Nanobody designs against the ATP synthase epsilon chain

The target was the ATP synthase epsilon chain from Hyphomicrobiales: MAEGIKLEIVSPEKLVLSEDVRSVTVPGAEGYFTVLGDHAPMMSTLRPGFVTIVGLDGRSDHFYVRSGFADVSNAGITILAEAASSLADFDRAGIVAELEKARADLAGIEDHEQRNFVQDVINGLSNLMVEAENLNQSHVH

The starting nanobody, numbered sequentially along its chain, was: EVQLVESGGGVVQPGGSLRLSCVASRIIGGGIDMAWYRQTPGNQRDWLATIPILGTTVYADSVKGRFTVSRDNAKNTVYLQMNSLRPEDTALYYCRDLRGDYWGQGTLVTVSS

Backbone model:
């Protein structure tokens, strides 16, 4: 019995990835979740993070996504991402710059709702950086 | 580069259990994307399970429910707990670093009465 599911990762400009995989783990708004075969239909918004796949041969791969949503159906999973890139193309310096700017902006904001919004951005980017470091450090002495 | 050493292999009776370890050296912190394979003489290596850094462990149908993978990132170690072992599980077991594509030397498991 085939155990794979069809995965497509699509950005506004192109189809980033189209292949059959054994599993997909996505950075949902409520946390990471994993889609395997025979998953019930659902949709989830995405937060900044990494989509991780396990292919049919058991190999893994990682893709950064900034935002978007995942559409899970009986036929497979489609990830519609505003921006997506492979781990090799992940712009770590750009994220650090965004994080520094958000922290600087927070110092000048007094409105409660605006402070909460900026703090959520800071928390999300900080978590992303920790995840990226873990992925990168697995191959360093 | 990563170096991998498997251990814990041995001889066990059918229905028994073994726990294999794969220790990764030359990495600093974090986990690794790891997979377990096995090989019998004259055959290609069979994929058994993958434990990615992010996400859930995925198992081959032949071992699902009997084998469990876990990790201890503080020790840079991944484990394969093998239960309800059968004679056909006799093989040389390997771990593999999926991102650097490095293999260990293997540890032998023999299941016989």
């Amino acid at each position: 019995m085939a155990e794979g599911i069809k995965l497509e990762i699509v950005s506004p400009e192109k189809l980033v990835l189209s292949e059959d995989v054994r599993s997909v783990t996505v950075p949902g708004a409520e946390g990471y979740f994993t889609v395997l075969g025979d998953h019930a239909p659902m949709m989830s918004t995405l937060r900044p993070g990494f989509v991780t796949i396990v292919g049919l041969d058991g190999r893994s791969d990682h893709f950064y996504v900034r935002s978007g949503f995942a559409d899970v159906s009986n036929a497979g999973i489609t990830i519609l991402a505003e921006a997506a890139s492979s781990l090799a193309d992940f712009d770590r310096a750009g994220i650090v710059a965004e994080l520094e700017k958000a922290r600087a902006d927070l110092a000048g904001i007094e409105d409660h709702e605006q402070r909460n919004f900026v703090q959520d951005v800071i928390n999300g980017l900080s978590n992303l950086m920790v995840e990226a470091e873990n992925l990168n450090q697995s191959h360093v002495h | 580069e990563v170096q991998l050493v498997e251990s814990g292999g041995g001889v066990v009776q059918p229905g028994g259990s073994l726990r294999l370890s794969c220790v990764a050296s030359r990495i600093i912190g974090g986990g690794i994307d790891m997979a377990w394979y096995r090989q019998t003489p004259g055959n290609q290596r069979d994929w058994l399970a993958t434990i990615p850094i992010l996400g859930t462990t995925v198992y081959a149908d032949s071992v699902k429910g009997r084998f469990t993978v876990s990790r201890d990132n503080a020790k840079n170690t991944v484990y394969l707990q093998m239960n309800s072992l059968r004679p056909e599980d006799t093989a040389l077991y390997y771990c593999r670093d999926l991102r650097g594509d490095y293999w260990g030397q293997g540890t032998l498991v023999t299941v016989s009465s």

All structures were modelled and all binding outcomes were computed from those models, with nothing measured.

Design 1. G30R, in CDR1, was predicted to come out level with the reference, here the starting nanobody. Glycine only grazed the target's Asn134, and arginine did the same. The long, charged side chain found no real partner, and the swap was not kept.

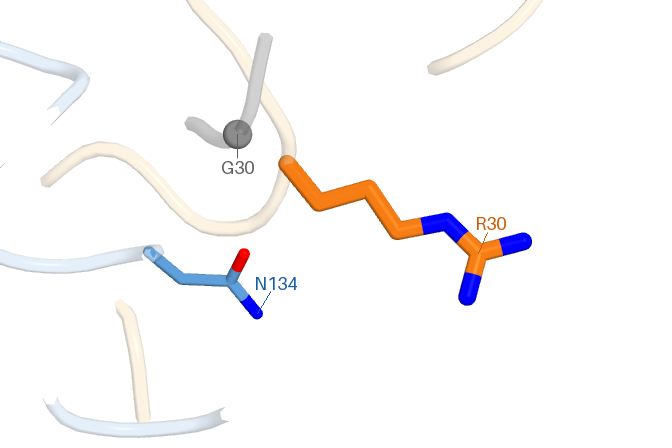
G30R near target Asn134, with the old side chain gray, the new one orange and target residues blue. In every panel, a dashed line is a polar contact in that particular model; the text counts only contacts that most of the models share.

Design 2. G55Y, in CDR2, presumably made the binder far inferior to the reference. Glycine had sat lightly against target Thr25 and Thr34. Tyrosine leaned on target Thr25 and Tyr32, but the binder moved, losing its Leu54 contact with target Tyr32 and its Val58 contact with target Arg22. The ring probably needed more room than the original arrangement offered.

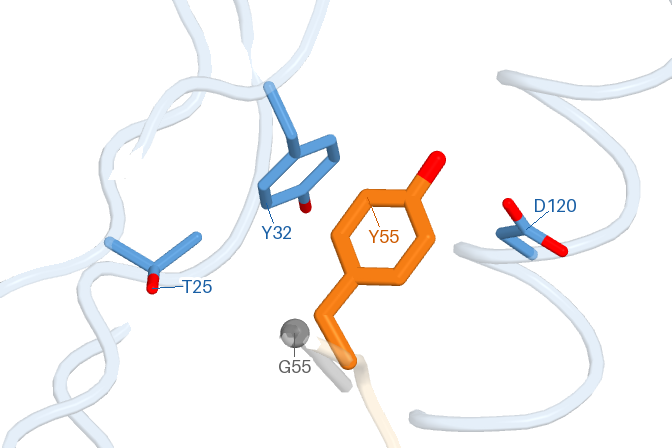
G55Y with target Thr25, Tyr32 and Asp120, the old binder overlaid on the new pose.

Design 3. With V58S in place in CDR2, the modelled binder fell far short of the reference. Valine had rested against target Arg22 and Val54. Serine stayed beside Val54 and hydrogen-bonded to target Ser23, but gave up Arg22. The new bond was apparently poor compensation for the lost nonpolar surface.

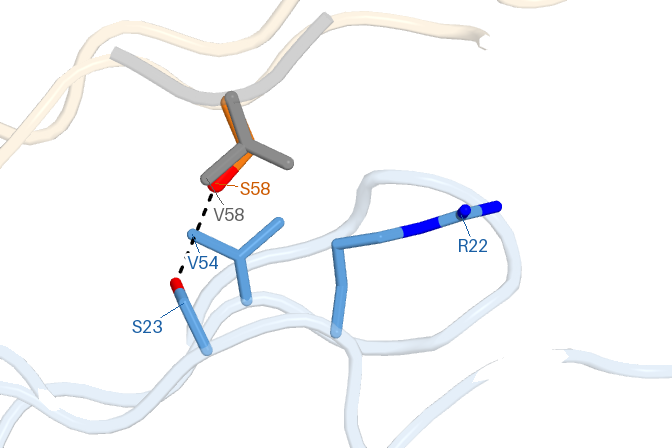
V58S with target Arg22, Ser23 and Val54.

Design 4. G55D appeared to impair predicted binding severely. Where glycine had skimmed target Thr25 and Thr34, aspartate left the binder without a reliable placement, so there were no new contacts to read. Together with the tyrosine result, this suggested that position 55 needed glycine's small size or backbone freedom.

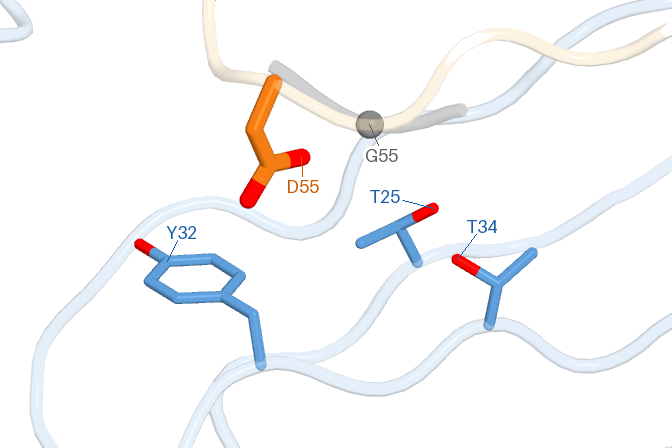
G55D with target Thr25, Tyr32 and Thr34.

Design 5. Edited by V58M, the binder was expected to hold the target much less strongly. Valine's contacts with target Arg22 and Val54 gave way to a complex that could not be modelled with confidence. Methionine is nonpolar but longer and more flexible, so shape probably mattered here as well as hydrophobicity.

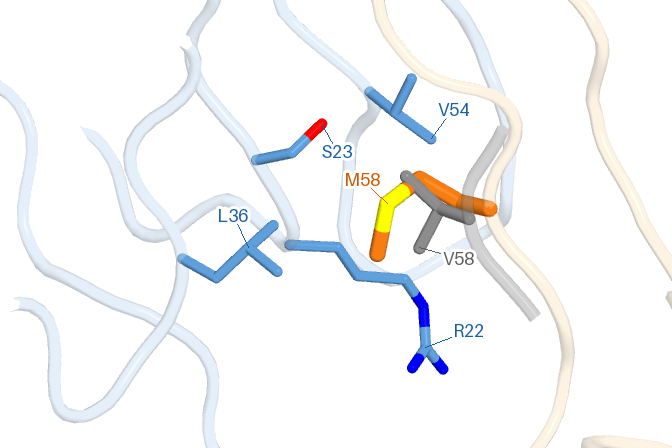
V58M with target Arg22, Ser23, Leu36 and Val54.

Design 6. L98V, in CDR3, was predicted to come out ahead of the reference. Valine lay against target Arg59, as leucine had. Elsewhere, the binder's framework Tyr37 gained a hydrogen bond to the backbone of target Asp57, while binder Leu54 reached target Phe50 and bonded through its backbone to target Thr52. The shorter side chain may have let the binder settle more closely. This became the reference.

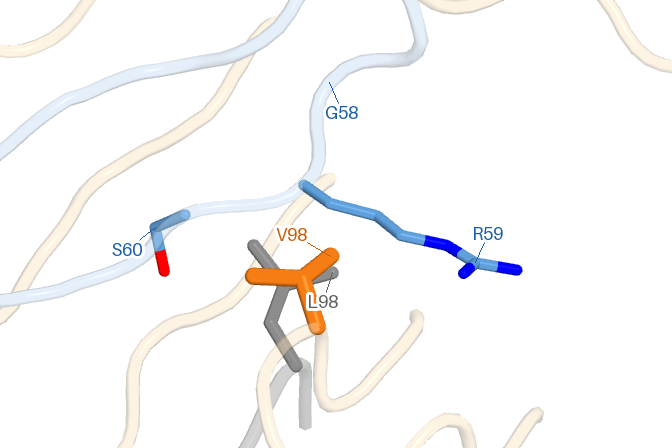
L98V with target Gly58, Arg59 and Ser60.

Design 7. V98A presumably made the binder superior to that new reference. Alanine traded valine's contact with target Arg59 for a backbone-to-backbone hydrogen bond with target Ser60, and the backbone of binder Gly100 bonded to Arg59. Shrinking the side chain again seemed to bring the CDR3 main chain within reach of this target strand. Ala98 was carried forward.

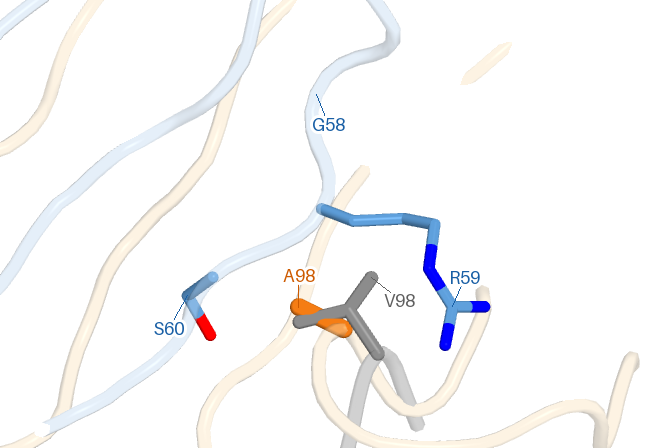
V98A with target Gly58, Arg59 and Ser60.

Design 8. With D101G in place in CDR3, the modelled binder matched the reference. Aspartate had formed a salt bridge with target Arg59, whereas glycine made no lasting contact. Binder Gly100 also lost its bond to Arg59, while binder Asp97 and Arg99 picked up target Gln137. Either the salt bridge was worth little or those gains offset it. The reference stayed unchanged.

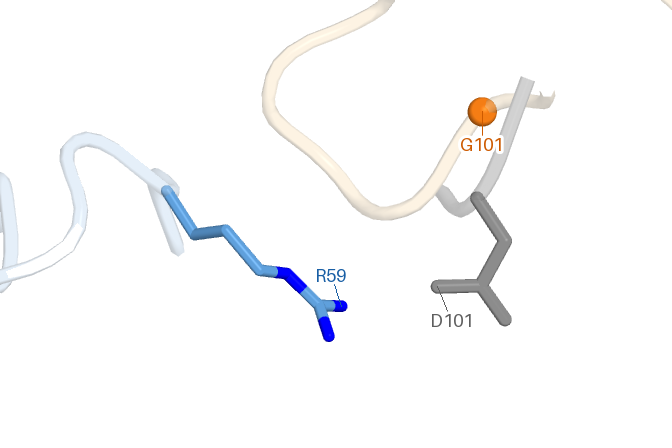
D101G with target Arg59.

Design 9. G30P and R99T together appeared to have little effect on predicted binding. In CDR1, proline replaced glycine's backbone bond to target Asn136 with a contact against target Asn134. In CDR3, arginine had touched target His62 and bonded to the backbone of target Leu135, while threonine bonded instead to target Arg59 and Ser138. The CDR1 backbone also reached target Gln137. Gains and losses may have balanced, and neither swap was kept.

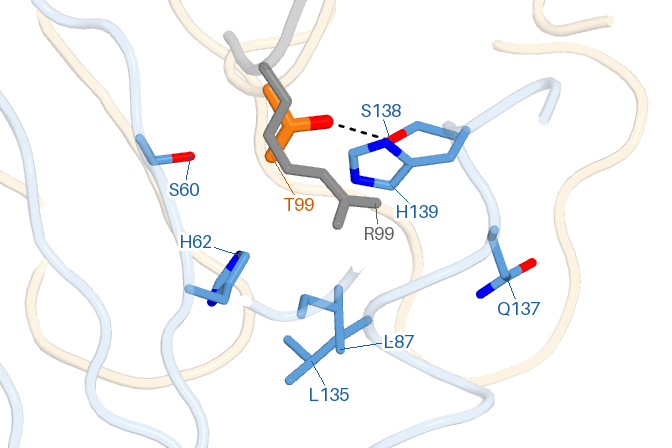
R99T with target Ser60, His62, Leu87, Leu135, Gln137, Ser138 and His139.

Design 10. Edited by D33G and Y102F, the binder was expected to hold the target about as strongly. Asp33 in CDR1 had hydrogen-bonded to target Ser60 and His62, and Tyr102 in CDR3 had brushed target His139. Neither replacement kept a persistent contact. The binder repositioned, with its Ile53 leaving target Leu135 for Asn127 and Leu128, which perhaps made up for the missing bonds. The pair was set aside.

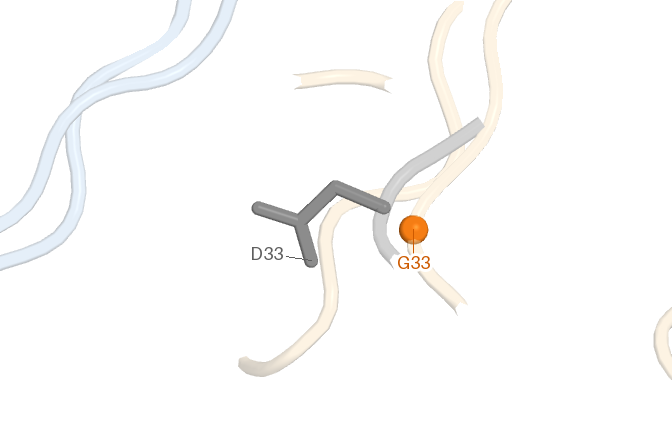
D33G, with the old binder overlaid on the new pose and no target residue near enough to draw.

Design 11. D33Y with R99W was predicted to come out far behind the reference. Binder Asp33 had engaged target Ser60 and His62, and binder Arg99 had reached target His62 and Leu135. With both replaced, no dependable complex emerged. Smaller residues had been tolerated at each position in other pairs, so crowding by the rings was plausible, though neither swap could be blamed individually.

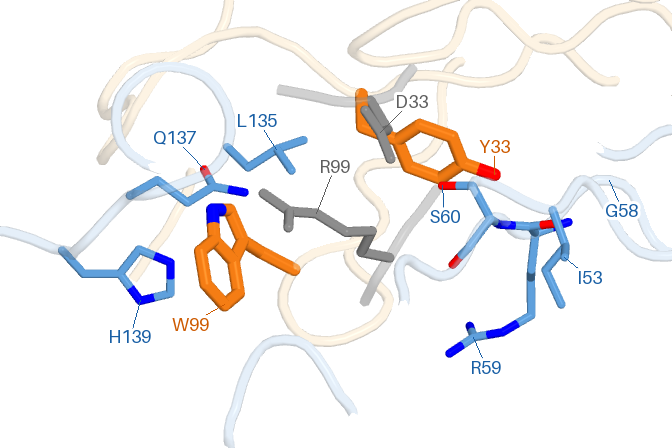
R99W and D33Y overlaid on the earlier design's pose, with target Ile53, Gly58, Arg59, Ser60, Leu135, Gln137 and His139.

Design 12. G31N, in CDR1, presumably left the binder on par with the reference. Asparagine preserved glycine's backbone-to-backbone hydrogen bond with target Asn134, an interaction that does not itself use a side chain. Binder Ile28 and Ile32 gained contacts with target Ser138 and Gln137, respectively, without an evident benefit. Gly31 was retained.

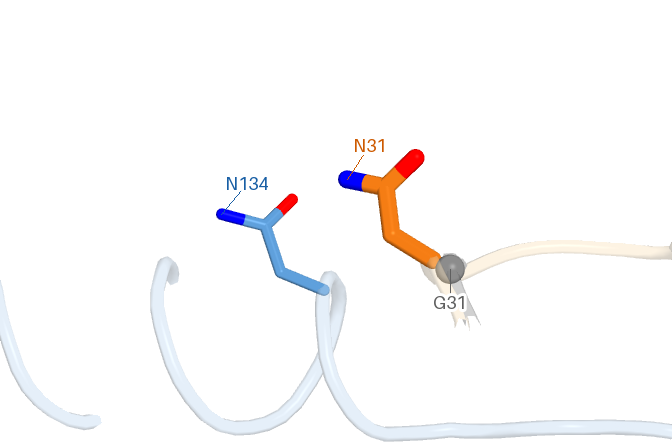
G31N with target Asn134.

Design 13. With G31I and V58N in place, the modelled binder underperformed the reference. Isoleucine lost the backbone bond to target Asn134 and only skimmed target Ser138. At position 58, valine now lay against target Leu36 and Val54, and asparagine exchanged Leu36 for a hydrogen bond to target Ser23. Binder Thr56 also lost a bond to target Thr34. The polar residue at 58 recalled V58S, but either swap could have contributed.

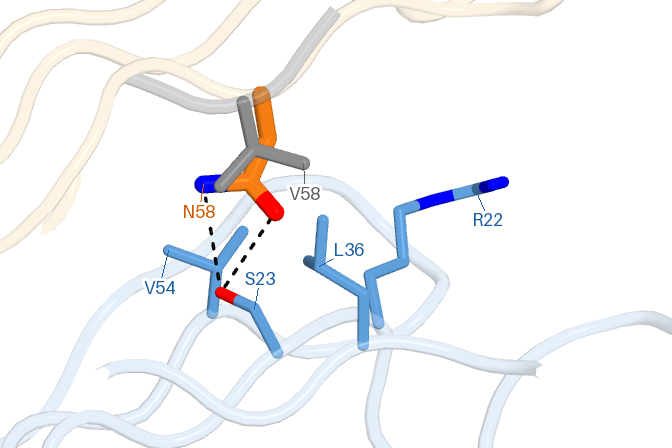
V58N with target Arg22, Ser23, Leu36 and Val54.

Design 14. V58I appeared to leave predicted binding essentially unchanged. Isoleucine held on to target Val54 and touched target Ser23 in place of Leu36. Like valine, it is nonpolar and branches close to the backbone, which may explain why it was tolerated where serine and methionine were not. Val58 remained.

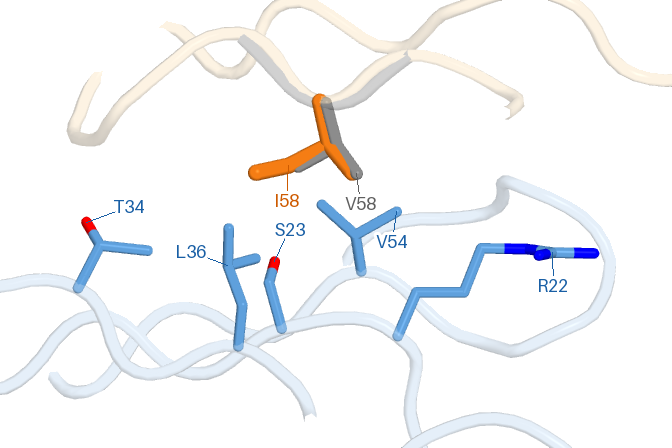
V58I with target Arg22, Ser23, Thr34, Leu36 and Val54.

Design 15. Edited by L54F and D101Q, the binder was expected to hold the target more strongly. In CDR2, phenylalanine kept leucine's contacts with target Tyr32, Phe50 and Leu135 and added target Glu131, although the backbone bond to target Thr52 disappeared. Glutamine gave up the salt bridge with target Arg59 and merely grazed it. The ring plausibly filled a largely nonpolar patch better, but neither swap was tried alone. Both entered the new reference.

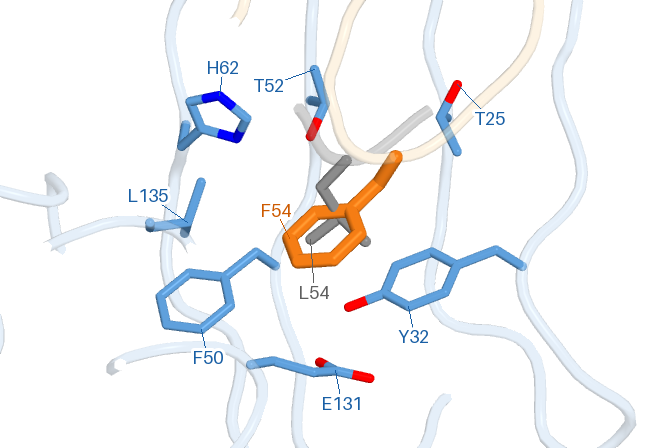
L54F with target Thr25, Tyr32, Phe50, Thr52, His62, Glu131 and Leu135.

Design 16. R96Y, in CDR3, was predicted to come out behind the reference. Arginine had sat near target Arg59 despite their shared positive charge. Tyrosine removed that repulsion, lay against Arg59 and hydrogen-bonded to it, but binder Arg99 lost its backbone bond to the same residue. That loss may have outweighed the gains, although the contacts did not fully explain the result.

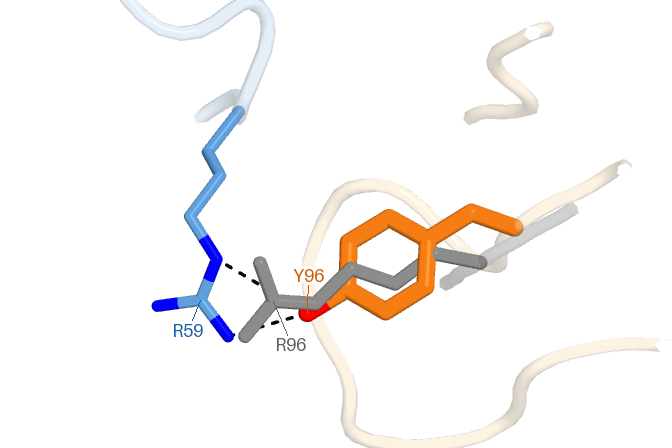
R96Y with target Arg59.

Design 17. G100S, in CDR3, presumably left the binder on par with the reference. Glycine's backbone bond to target Arg59 gave way to faint serine contacts with target Arg59 and His139. That particular bond therefore seemed dispensable, and the swap was not adopted.

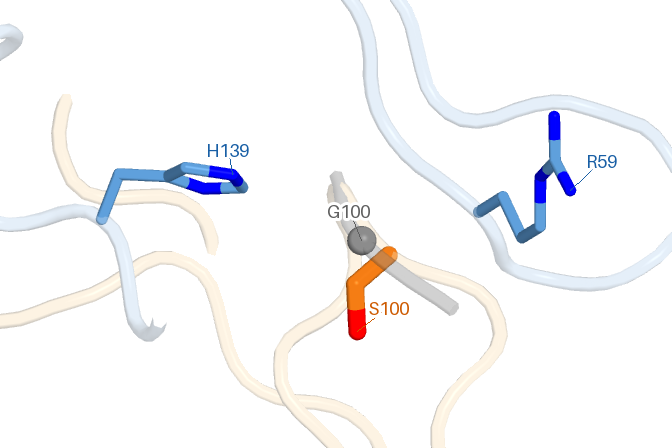
G100S with target Arg59 and His139.

Design 18. With G30R and V58E in place, the modelled binder fell far below the reference. Position 30 stayed marginal, grazing target Leu135 instead of Asn134. Glutamate formed a salt bridge with target Arg22 and a hydrogen bond with target Ser23, and kept Val54, but lost valine's contact with Leu36. The binder moved, its Thr56 losing a backbone bond to target Thr34 and its Arg99 a bond to target Ser138. Because G30R had been neutral on the starting nanobody, V58E was the likelier cause.

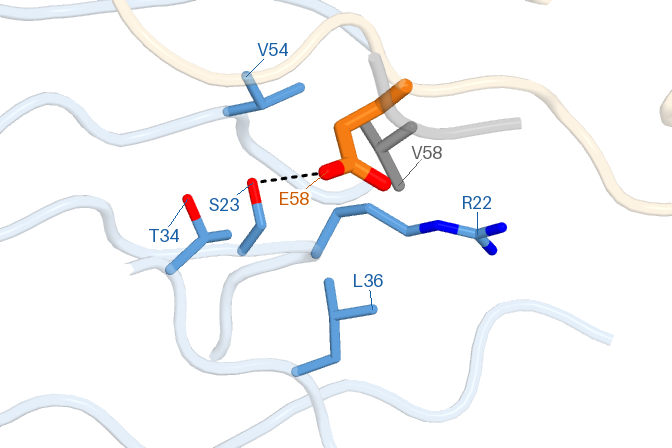
V58E with target Arg22, Ser23, Thr34, Leu36 and Val54.

Design 15 was the best overall. It differed from the start by L54F, L98A and D101Q, had a confidently modelled interface and was predicted to bind far better.

Its sequence was: EVQLVESGGGVVQPGGSLRLSCVASRIIGGGIDMAWYRQTPGNQRDWLATIPIFGTTVYADSVKGRFTVSRDNAKNTVYLQMNSLRPEDTALYYCRDARGQYWGQGTLVTVSS

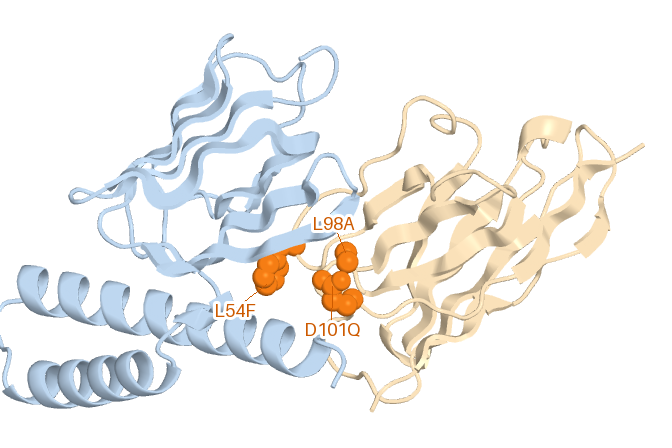
The whole final complex, with the target pale blue, the binder pale orange and side chains that differ from the start as orange spheres.

The predictions favored a binder that fitted closely against the target's strands, largely through CDR2. Position 55 did best as glycine, and position 58 as valine or isoleucine against target Val54. Phe54, which arrived together with Gln101, covered target Tyr32, Phe50, Glu131 and Leu135. Binder Thr50 and Thr56 supplied hydrogen bonds to target Gly58 and Thr34, and framework Tyr37 and Trp47 met the region around target Asp57, though these were never varied.

In CDR3, the predictions favored a small residue at 98, with alanine allowing backbone pairing with target Ser60, and arginine over tyrosine at 96. Binder Asp33 and Arg99 linked to target Ser60, His62 and residues near the target's C-terminus, yet each could be made smaller within a paired swap. Positions 30, 31, 100 and 101 tolerated some change, and the salt bridge to target Arg59 was not required.

The models disfavored tyrosine or aspartate at 55, polar or long unbranched side chains at 58, and large aromatics at 33 and 99 together. A new hydrogen bond or salt bridge was generally a poor trade when it came at the expense of the existing fit.